# Fitting an antibody to the surface of HPr

How do you grip a surface where hydrophobic side chains and exposed backbone sit among charges of both signs? Covering the greasy parts can pay, but a charge stripped of its water needs a new partner. That is our problem with the phosphocarrier protein HPr from Aquisphaera. Every structure and binding outcome here is a computer prediction, with no measurement behind it.

The target is: METRVDADAECPAPVARREVTIVNAYGLHMRPSTRFVKLAGTFRSDVWVDFRGARANGKSLLEMTCLGAEHGTSLEIEAKGPDAEQAVAALAELVAAGFHMDDENS

We start from this antibody Fv: VH: EVQLVESGPGLVQPSQSLSITCTVSGFSLDFYQIHWVRQSPGKGLEWLGVIYPLGPIYYNAAFISRLSITKDNSKSQVFFKMNSLQPNDTAVYYCDRGLNLQYNDDYWGQGTLVTVSA VL: DVLMTQSPLSLPVSLGDQASISCRSSQTSRDSDGYTYIEWYLQKPGQSPKLLIYKFSNHGYGVPDRFSGSGSGTDFTLKISRVEAEDLGVYYCFQVVHNPYTFGGGTKLEIK

Computed backbone of the complex, before any changes:
């Protein structure tokens, strides 16, 4: 079933936020960070990730990898822009899926 | 190489339905949104809608009653269906991957001309 | 719907001239943080549109420095400092804030 949204946005740039938990065994290392950054880049919205007081540009591989977030810890994803809700939803799903790092869960 | 290719019927009779398939290669629909845009002499470029990686779809309100966008990620295909075509729906129909801010690029298909006969 | 009004509709130039293309939106596309979601596209003859400018002033990939975008409020301008033959075609502005996203009517840049 396809979700239909007919939103007439009256405000400039919406902001969306979502907290997610890292579920892959080795956390936010180079490969998961690459996947996150690639997906984030497909959205017009700016994306940030907050972890334990540190804030990373969600479209920067270096900044994302430097967060060092580990298995079982939580991130807050924030997006601002015309597709912010869709960006946050897609990125949260990626994190919840363990960044599709199936070899880390076996 | 990134490519998008629209495949449509060319000629459509009035009040019939239009189906266009956008076949993509060089990237995954798991990561990229796909927009639909048409171009006609009378109305220029018109944005028609978007399908996002997780499947949410947003339509131009003027078309929402007769337009359906779906996809099959495993086939690398996005499907555009529009009902009740009239002659003023004659246009070149494009699928496009949208702006990617990682690389500041965009990719469009070559477009497919759809003519609705009088 | 946000109406994007471009002028001029046709802009004849000589190679090497400066060109200036205007786009006016019927509603602001700027938020309280100063972000402005206006894009510019070039469609060369026989081709699909291609991104030139995003967020009103940032260059798309491979776009030469002779292109510059500027503007404020509802008024936006694309400038070409020295027109080259590869710049000919139709220029469109595009707002990406209010659904439906809308294009301007186009400005044809051509050699006089």

Residues are numbered sequentially along each chain, rather than by an antibody convention. Each trial is compared with the reference, our best design so far.

## Trial 1: heavy Gln102 to Met, light Tyr35 to Trp, light His98 to Phe

Heavy Gln102 grazes target Val37, Gly41 and Lys59. Light Tyr35 has no steady partner, and light His98 rests on target Glu10. Predicted binding is about unchanged, so we keep the reference. In a shifted pose, Met102 meets target Val37, Phe98 meets target Cys11, and Trp35 stays unengaged. New contacts need not mean a net gain.

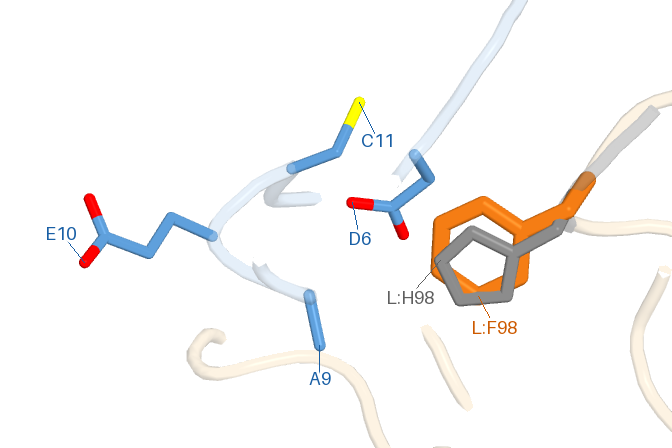
Light His98 to Phe near target Glu10 and Cys11, with the old side chain gray, the new one orange and the target blue. Only one of the repeated predictions is pictured each time, with dashes for its possible hydrogen bonds; the text counts only contacts that most of the models share.

## Trial 2: heavy Leu99 to Glu

This CDR-H3 leucine lightly touches target Gly41, Thr42 and Arg44. The variant is predicted to bind more weakly. Glu99 only brushes Thr42, the pose moves, and heavy Leu101 loses its backbone hydrogen bond to target Gly41. The acid forms no salt bridge with Arg44, so its charge may be a cost without compensation.

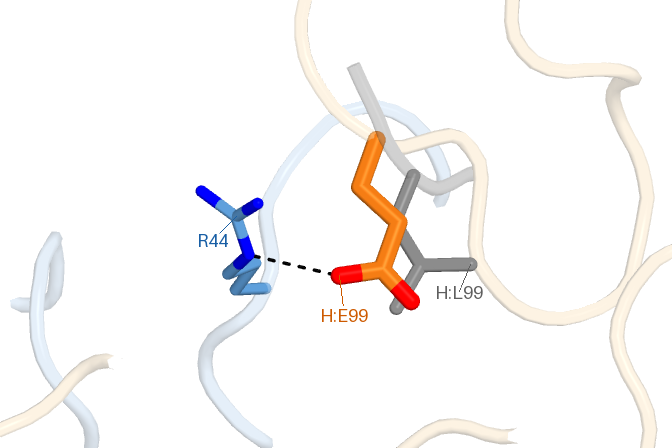
Heavy Leu99 to Glu beside target Arg44.

## Trial 3: heavy Tyr52 to Leu, heavy Leu101 to Gln, light Tyr37 to Ser

Heavy Tyr52 lies against target Phe43, Asp83 and Gln86. Heavy Leu101 bonds to target Gly41 and leans on Arg44, while light Tyr37 covers target Gly81 and Pro82. This combination comes out behind in the prediction.

Gln101 keeps the backbone bond and adds a hydrogen bond to target Lys59, but leaves Arg44. Leu52 loses Asp83, Ser37 disengages, and the shifted pose costs heavy Phe31 its bond to target Thr42. Those losses probably outweigh the new bond.

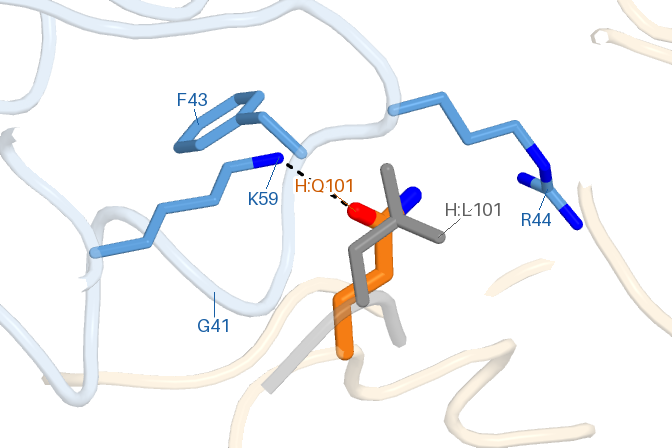
Heavy Leu101 to Gln among target Gly41, Phe43, Arg44 and Lys59.

## Trial 4: heavy Asp30 to Asn, light Tyr35 to Phe, light Tyr37 to Lys

Of these, only light Tyr37 has steady contacts, with target Gly81 and Pro82. The predicted effect is strongly negative, and no reliable complex emerges. A lysine near target Arg44 and Lys80 could be repelled, though we cannot separate the three replacements.

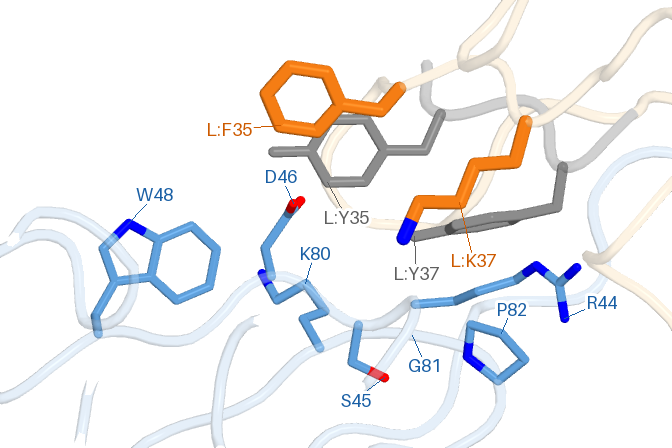
Light Tyr37 to Lys and Tyr35 to Phe near target Arg44, Asp46, Lys80 and Pro82.

## Trial 5: heavy Leu54 to Trp, light Tyr37 to Val

Heavy Leu54 sits on a target helix at Ala89, Ala90 and Glu93, and light Tyr37 on the Gly81–Pro82 loop. By the model, this variant is much less likely to bind, and its placement is uncertain. Tryptophan may crowd the helix, or valine may fall short of the loop.

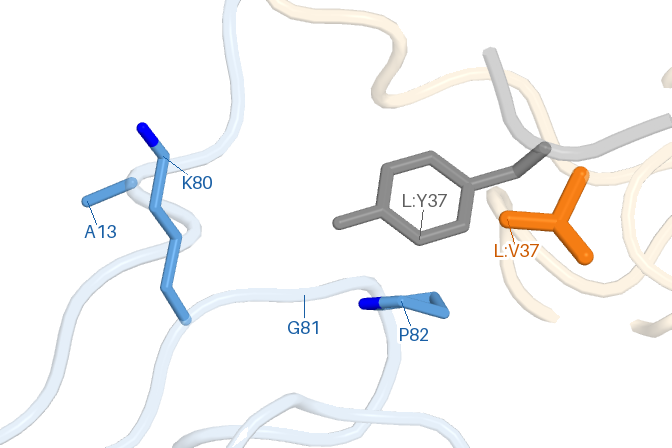
Light Tyr37 to Val near target Lys80, Gly81 and Pro82.

## Trial 6: heavy Phe31 to Leu

This CDR-H1 ring touches target Leu39, while its backbone hydrogen-bonds to target Thr42. The leucine version is predicted to bind more tightly and becomes the reference. Leu31 keeps both interactions and adds target Lys38. A smaller, more flexible hydrophobe plausibly fits this helix better.

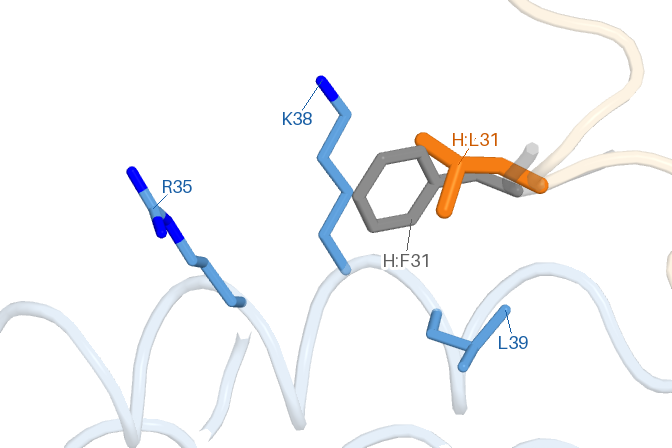
Heavy Phe31 to Leu beside target Arg35, Lys38 and Leu39.

## Trial 7: heavy Gly55 to Arg, light Ser29 to Asp, light Glu39 to Thr

Heavy Gly55 has no steady contact, light Ser29 skims target Pro12 and Ala13, and light Glu39 forms a salt bridge with target Arg44. The variant falls far behind in the prediction, without a dependable pose. Threonine cannot supply that salt bridge, although replacing a loop glycine could also hurt.

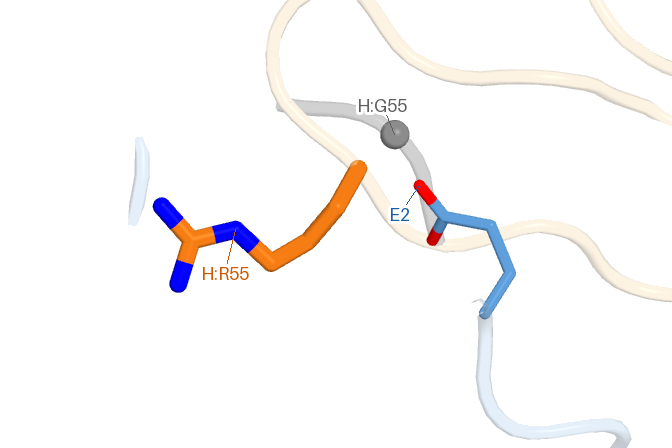
Heavy Gly55 to Arg, laid onto the reference pose, with target Glu2.

## Trial 8: heavy Leu31 to Arg, heavy Leu99 to Pro, light Glu39 to Asp

Heavy Leu31 contacts target Lys38, Leu39 and Thr42; heavy Leu99 grazes target Gly41, Thr42 and Arg44; light Glu39 pairs with that arginine. Predicted binding is much weaker, and the model cannot settle on a complex. Arginine may repel Lys38, proline may distort CDR-H3, and aspartate may be too short for the salt bridge.

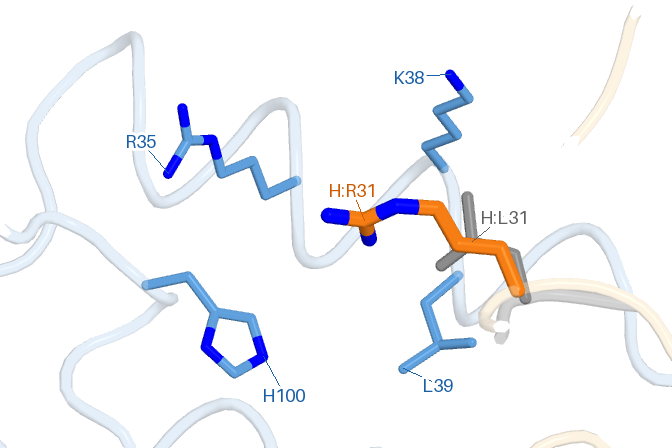
Heavy Leu31 to Arg, laid onto the reference pose, near target Arg35, Lys38 and Leu39.

## Trial 9: heavy Leu31 to Tyr, heavy Tyr52 to Thr, light His98 to Tyr

Heavy Leu31 rests on target Lys38 and Leu39, and heavy Tyr52 on target Phe43, Asp83 and Gln86. Light His98 just reaches target Ala9 and Cys11. The predicted effect is large and negative. With no trustworthy pose, we can only suspect too much bulk at heavy 31 or too little at heavy 52.

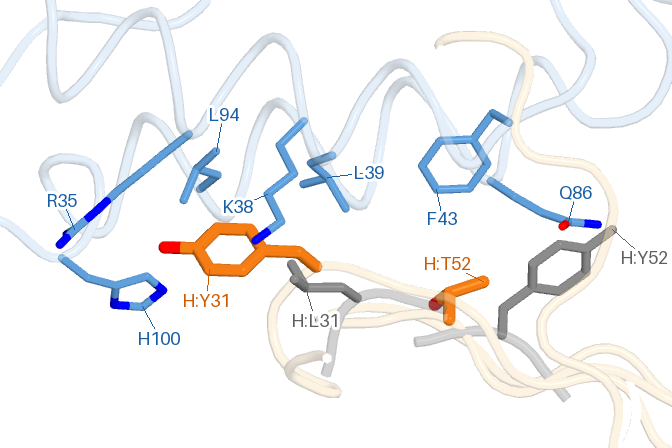
Heavy Leu31 to Tyr and Tyr52 to Thr near target Lys38, Leu39, Phe43 and Gln86.

## Trial 10: light Arg30 to Thr, light Tyr35 to His

In CDR-L1, Arg30 lies on target Pro12, while Tyr35 has no steady partner. This pair comes out ahead in the prediction, and we carry both forward.

Thr30 makes no lasting contact, and His35 only brushes target Asp46. As the pose shifts, heavy Leu31 gains target Arg35 and Leu94 but loses its Thr42 bond. Heavy Asp30 reaches target His100, while heavy Gln33 and Tyr52 leave target Asp83. These exchanges do not clearly explain the gain.

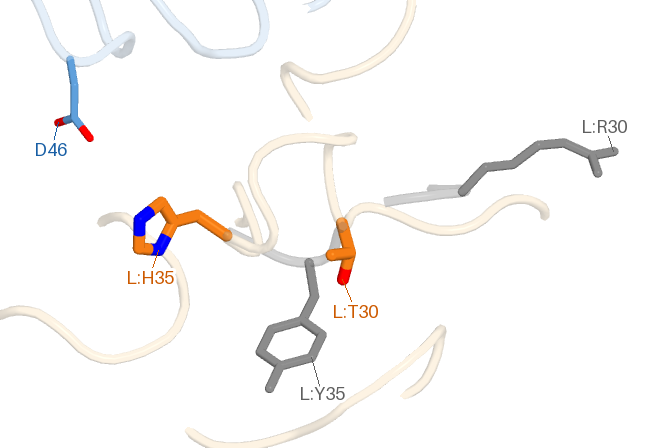
Light Arg30 to Thr and Tyr35 to His, with the old binder laid onto the new pose, and target Asp46.

## Trial 11: heavy Leu101 to Phe, light Phe94 to Ile

Heavy Leu101 bonds to target Gly41 and rests on Arg44, which light Phe94 also grazes. The variant is predicted to bind far more weakly. Phe101 keeps those interactions and adds target Thr42 and Phe43, but the pose moves, and both light Ile94 and heavy Leu99 are out of contact with Arg44. The fit around that arginine may matter more than extra coverage.

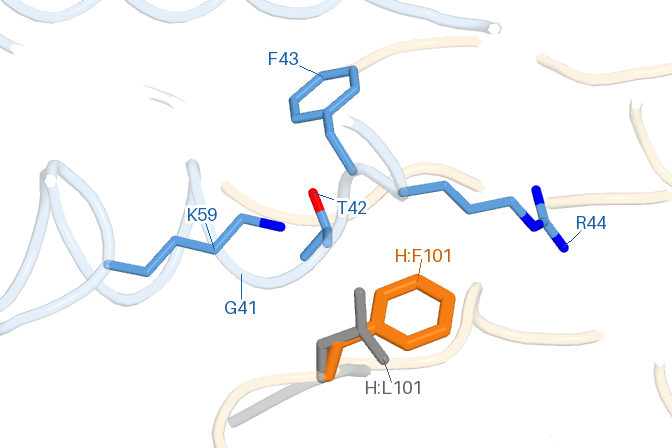
Heavy Leu101 to Phe among target Gly41, Thr42, Phe43 and Arg44.

## Trial 12: heavy Asn100 to Ala, light Ser32 to Asn

Both residues make only glancing contact, heavy Asn100 with target Gly41 and light Ser32 with target Pro14. The model makes this variant much less likely to bind. Ala100 still grazes Gly41, and Asn32 skims target Pro12 through Pro14, but heavy Leu99 leaves target Arg44. That hints at a disturbed CDR-H3.

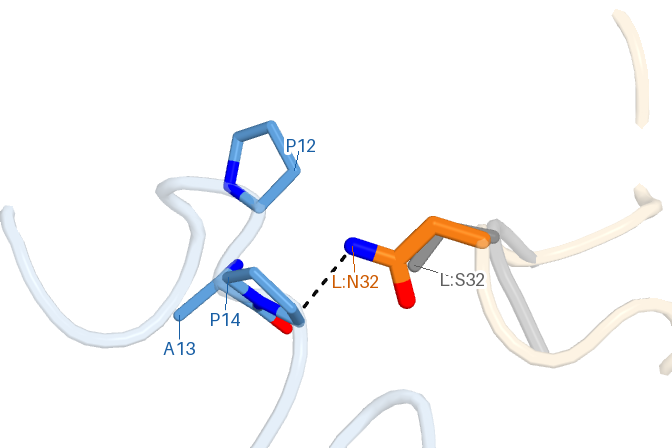
Light Ser32 to Asn beside target Pro12, Ala13 and Pro14.

## Trial 13: heavy Asn100 to Ser

Now heavy Asn100, with its faint touch on target Gly41, changes alone. The predicted effect is sharply negative. Ser100 brushes target Gly41 and Thr42 in a shifted pose, which hardly explains the loss. Perhaps the asparagine's amide helps shape its own loop.

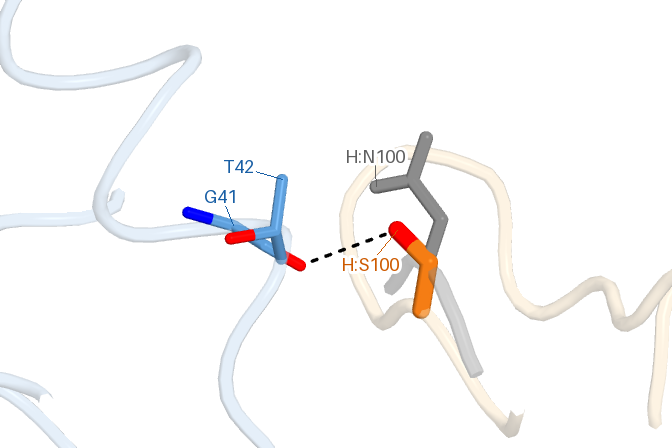
Heavy Asn100 to Ser beside target Gly41 and Thr42.

## Trial 14: heavy Leu31 to Ala, light Tyr37 to Val

In the current reference, heavy Leu31 contacts target Arg35, Lys38 and Leu94, and light Tyr37 contacts target Arg44 and Pro82. The pair lands far behind in the prediction, with no convincing pose. Shrinking both side chains probably removes support from two separate patches.

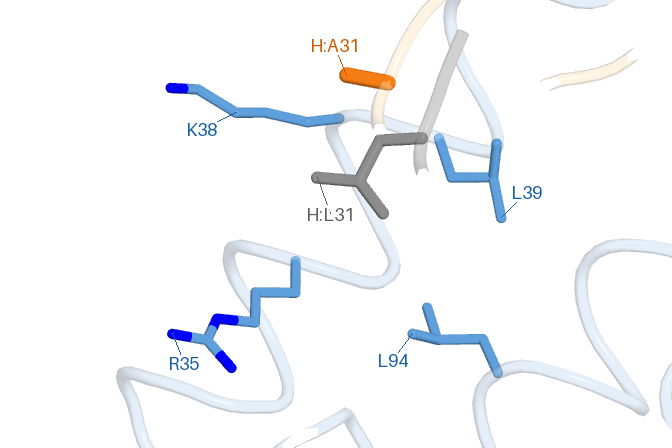
Heavy Leu31 to Ala near target Arg35, Lys38, Leu39 and Leu94.

## Trial 15: heavy Gln102 to Leu, light Asp33 to Asn, light Val97 to Leu

Heavy Gln102 skims target Val37, Gly41 and Lys59. Light Asp33 rests on target Lys80 and Gly81, and light Val97 grazes target Pro82. By the model, this variant is more likely to bind, so all three replacements enter the reference.

Leu102 sits firmly against the residues that glutamine only skimmed. Asn33 retains Lys80, and Leu97 still grazes Pro82. Heavy Leu31 returns from target Arg35 and Leu94 to Leu39 and its Thr42 bond, and heavy Gln33 again bonds to target Asp83. Better hydrophobic packing is a plausible cause, but Leu102 is never tested alone, and methionine here, with other partners, gave no net gain.

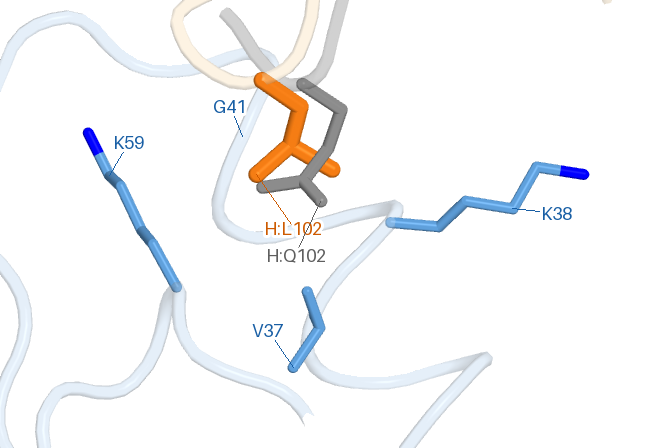
Heavy Gln102 to Leu among target Val37, Lys38, Gly41 and Lys59.

## Trial 16: heavy Leu99 to Tyr, heavy Asn100 to Asp

Heavy Leu99 leans on target Arg44, and heavy Asn100 brushes target Gly41 and Thr42. Much weaker binding is predicted. Tyr99 keeps Arg44 and Asp100 still grazes Gly41, but the pose shifts, with heavy Leu101 losing Arg44 and heavy Leu102 losing target Val37. Added bulk or charge may unsettle the loop.

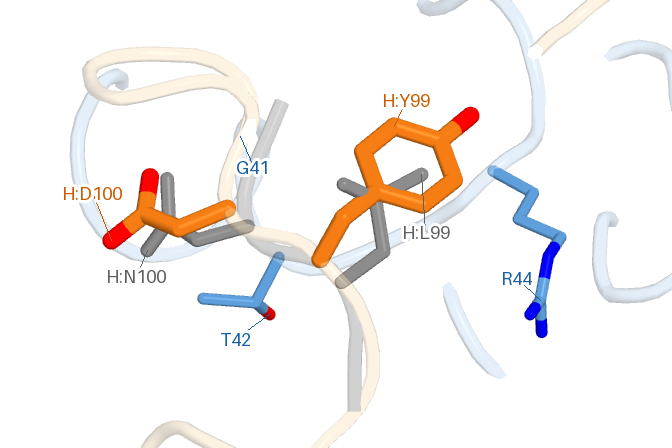
Heavy Leu99 to Tyr and Asn100 to Asp near target Gly41, Thr42 and Arg44.

## Trial 17: heavy Leu99 to Tyr, light Asp31 to His

Heavy Leu99 again starts on target Arg44, while light Asp31 lightly touches target Ala13 and Gly81. This variant comes out far behind in the prediction.

Tyr99 holds Arg44, His31 meets target Pro14 and Gly81, and heavy Asn100 and light Asn33 gain hydrogen bonds to the target backbone. However, heavy Gln33 loses target Asp83, heavy Pro56 loses target Gln86, and heavy Leu102 loses target Gly41. Tyr99, shared with the previous trial, is a suspect, though never isolated.

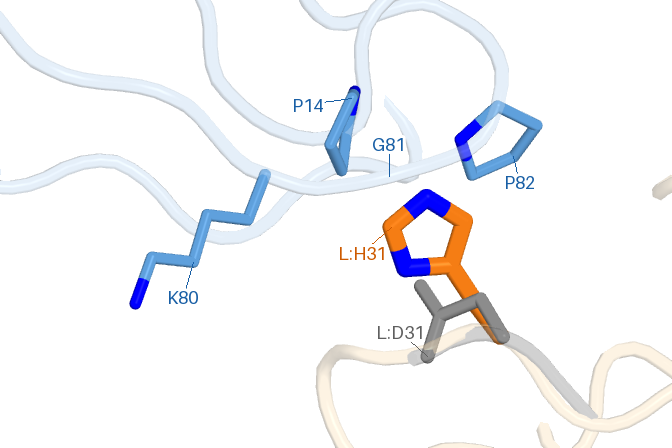
Light Asp31 to His, with the old binder laid onto the new pose, near target Pro14, Lys80, Gly81 and Pro82.

## What this target asks of a binder

The best design comes from trial 15 and is predicted, with a confidently modelled interface, to bind far more tightly than the start. It carries heavy Leu31 and Leu102, and light Thr30, Asn33, His35 and Leu97.

Its sequence is: VH: EVQLVESGPGLVQPSQSLSITCTVSGFSLDLYQIHWVRQSPGKGLEWLGVIYPLGPIYYNAAFISRLSITKDNSKSQVFFKMNSLQPNDTAVYYCDRGLNLLYNDDYWGQGTLVTVSA VL: DVLMTQSPLSLPVSLGDQASISCRSSQTSTDSNGHTYIEWYLQKPGQSPKLLIYKFSNHGYGVPDRFSGSGSGTDFTLKISRVEAEDLGVYYCFQVLHNPYTFGGGTKLEIK

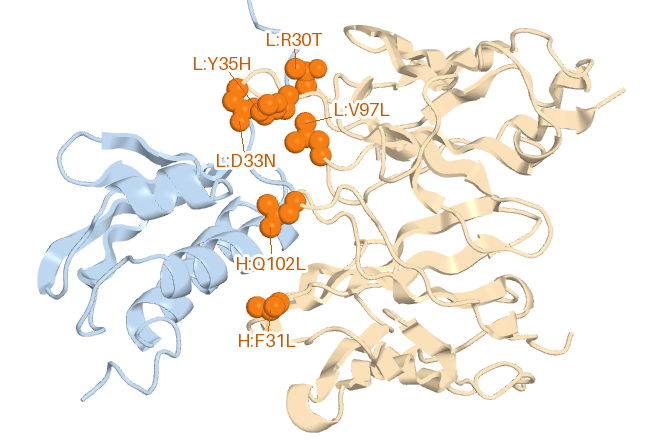
The final complex, with the target pale blue, the binder pale orange and side chains that differ from the start as orange spheres.

The predictions favor medium-sized hydrophobes along the target's Val37–Arg44 stretch: leucine at heavy 31 against Leu39, at heavy 99 and 101 against Arg44, and at heavy 102 against Val37, Gly41 and Lys59. Hydrogen bonds run from heavy Leu31 and Gln33 to target Thr42, and from heavy Leu101 to target Gly41.

Nearby, the favored design keeps tyrosines at heavy 52 over target Phe43, heavy 58 at target Gln86 and light 37 on target Pro82, with heavy Leu54 on target Ala89 and Ala90. It gives the target's charges partners: light Glu39 for Arg44, light Lys55 and His35 for Asp46, and heavy Gln33 for Asp83.

The predictions argue most directly against an acid at heavy 99 and against replacing heavy Asn100, however little it touches. Combined replacements also caution against large rings at heavy 99 and 101, shrinking heavy Tyr52 or light Tyr37, and altering light Glu39. Above all, they favor side chains that fit while leaving their neighbors' contacts in place.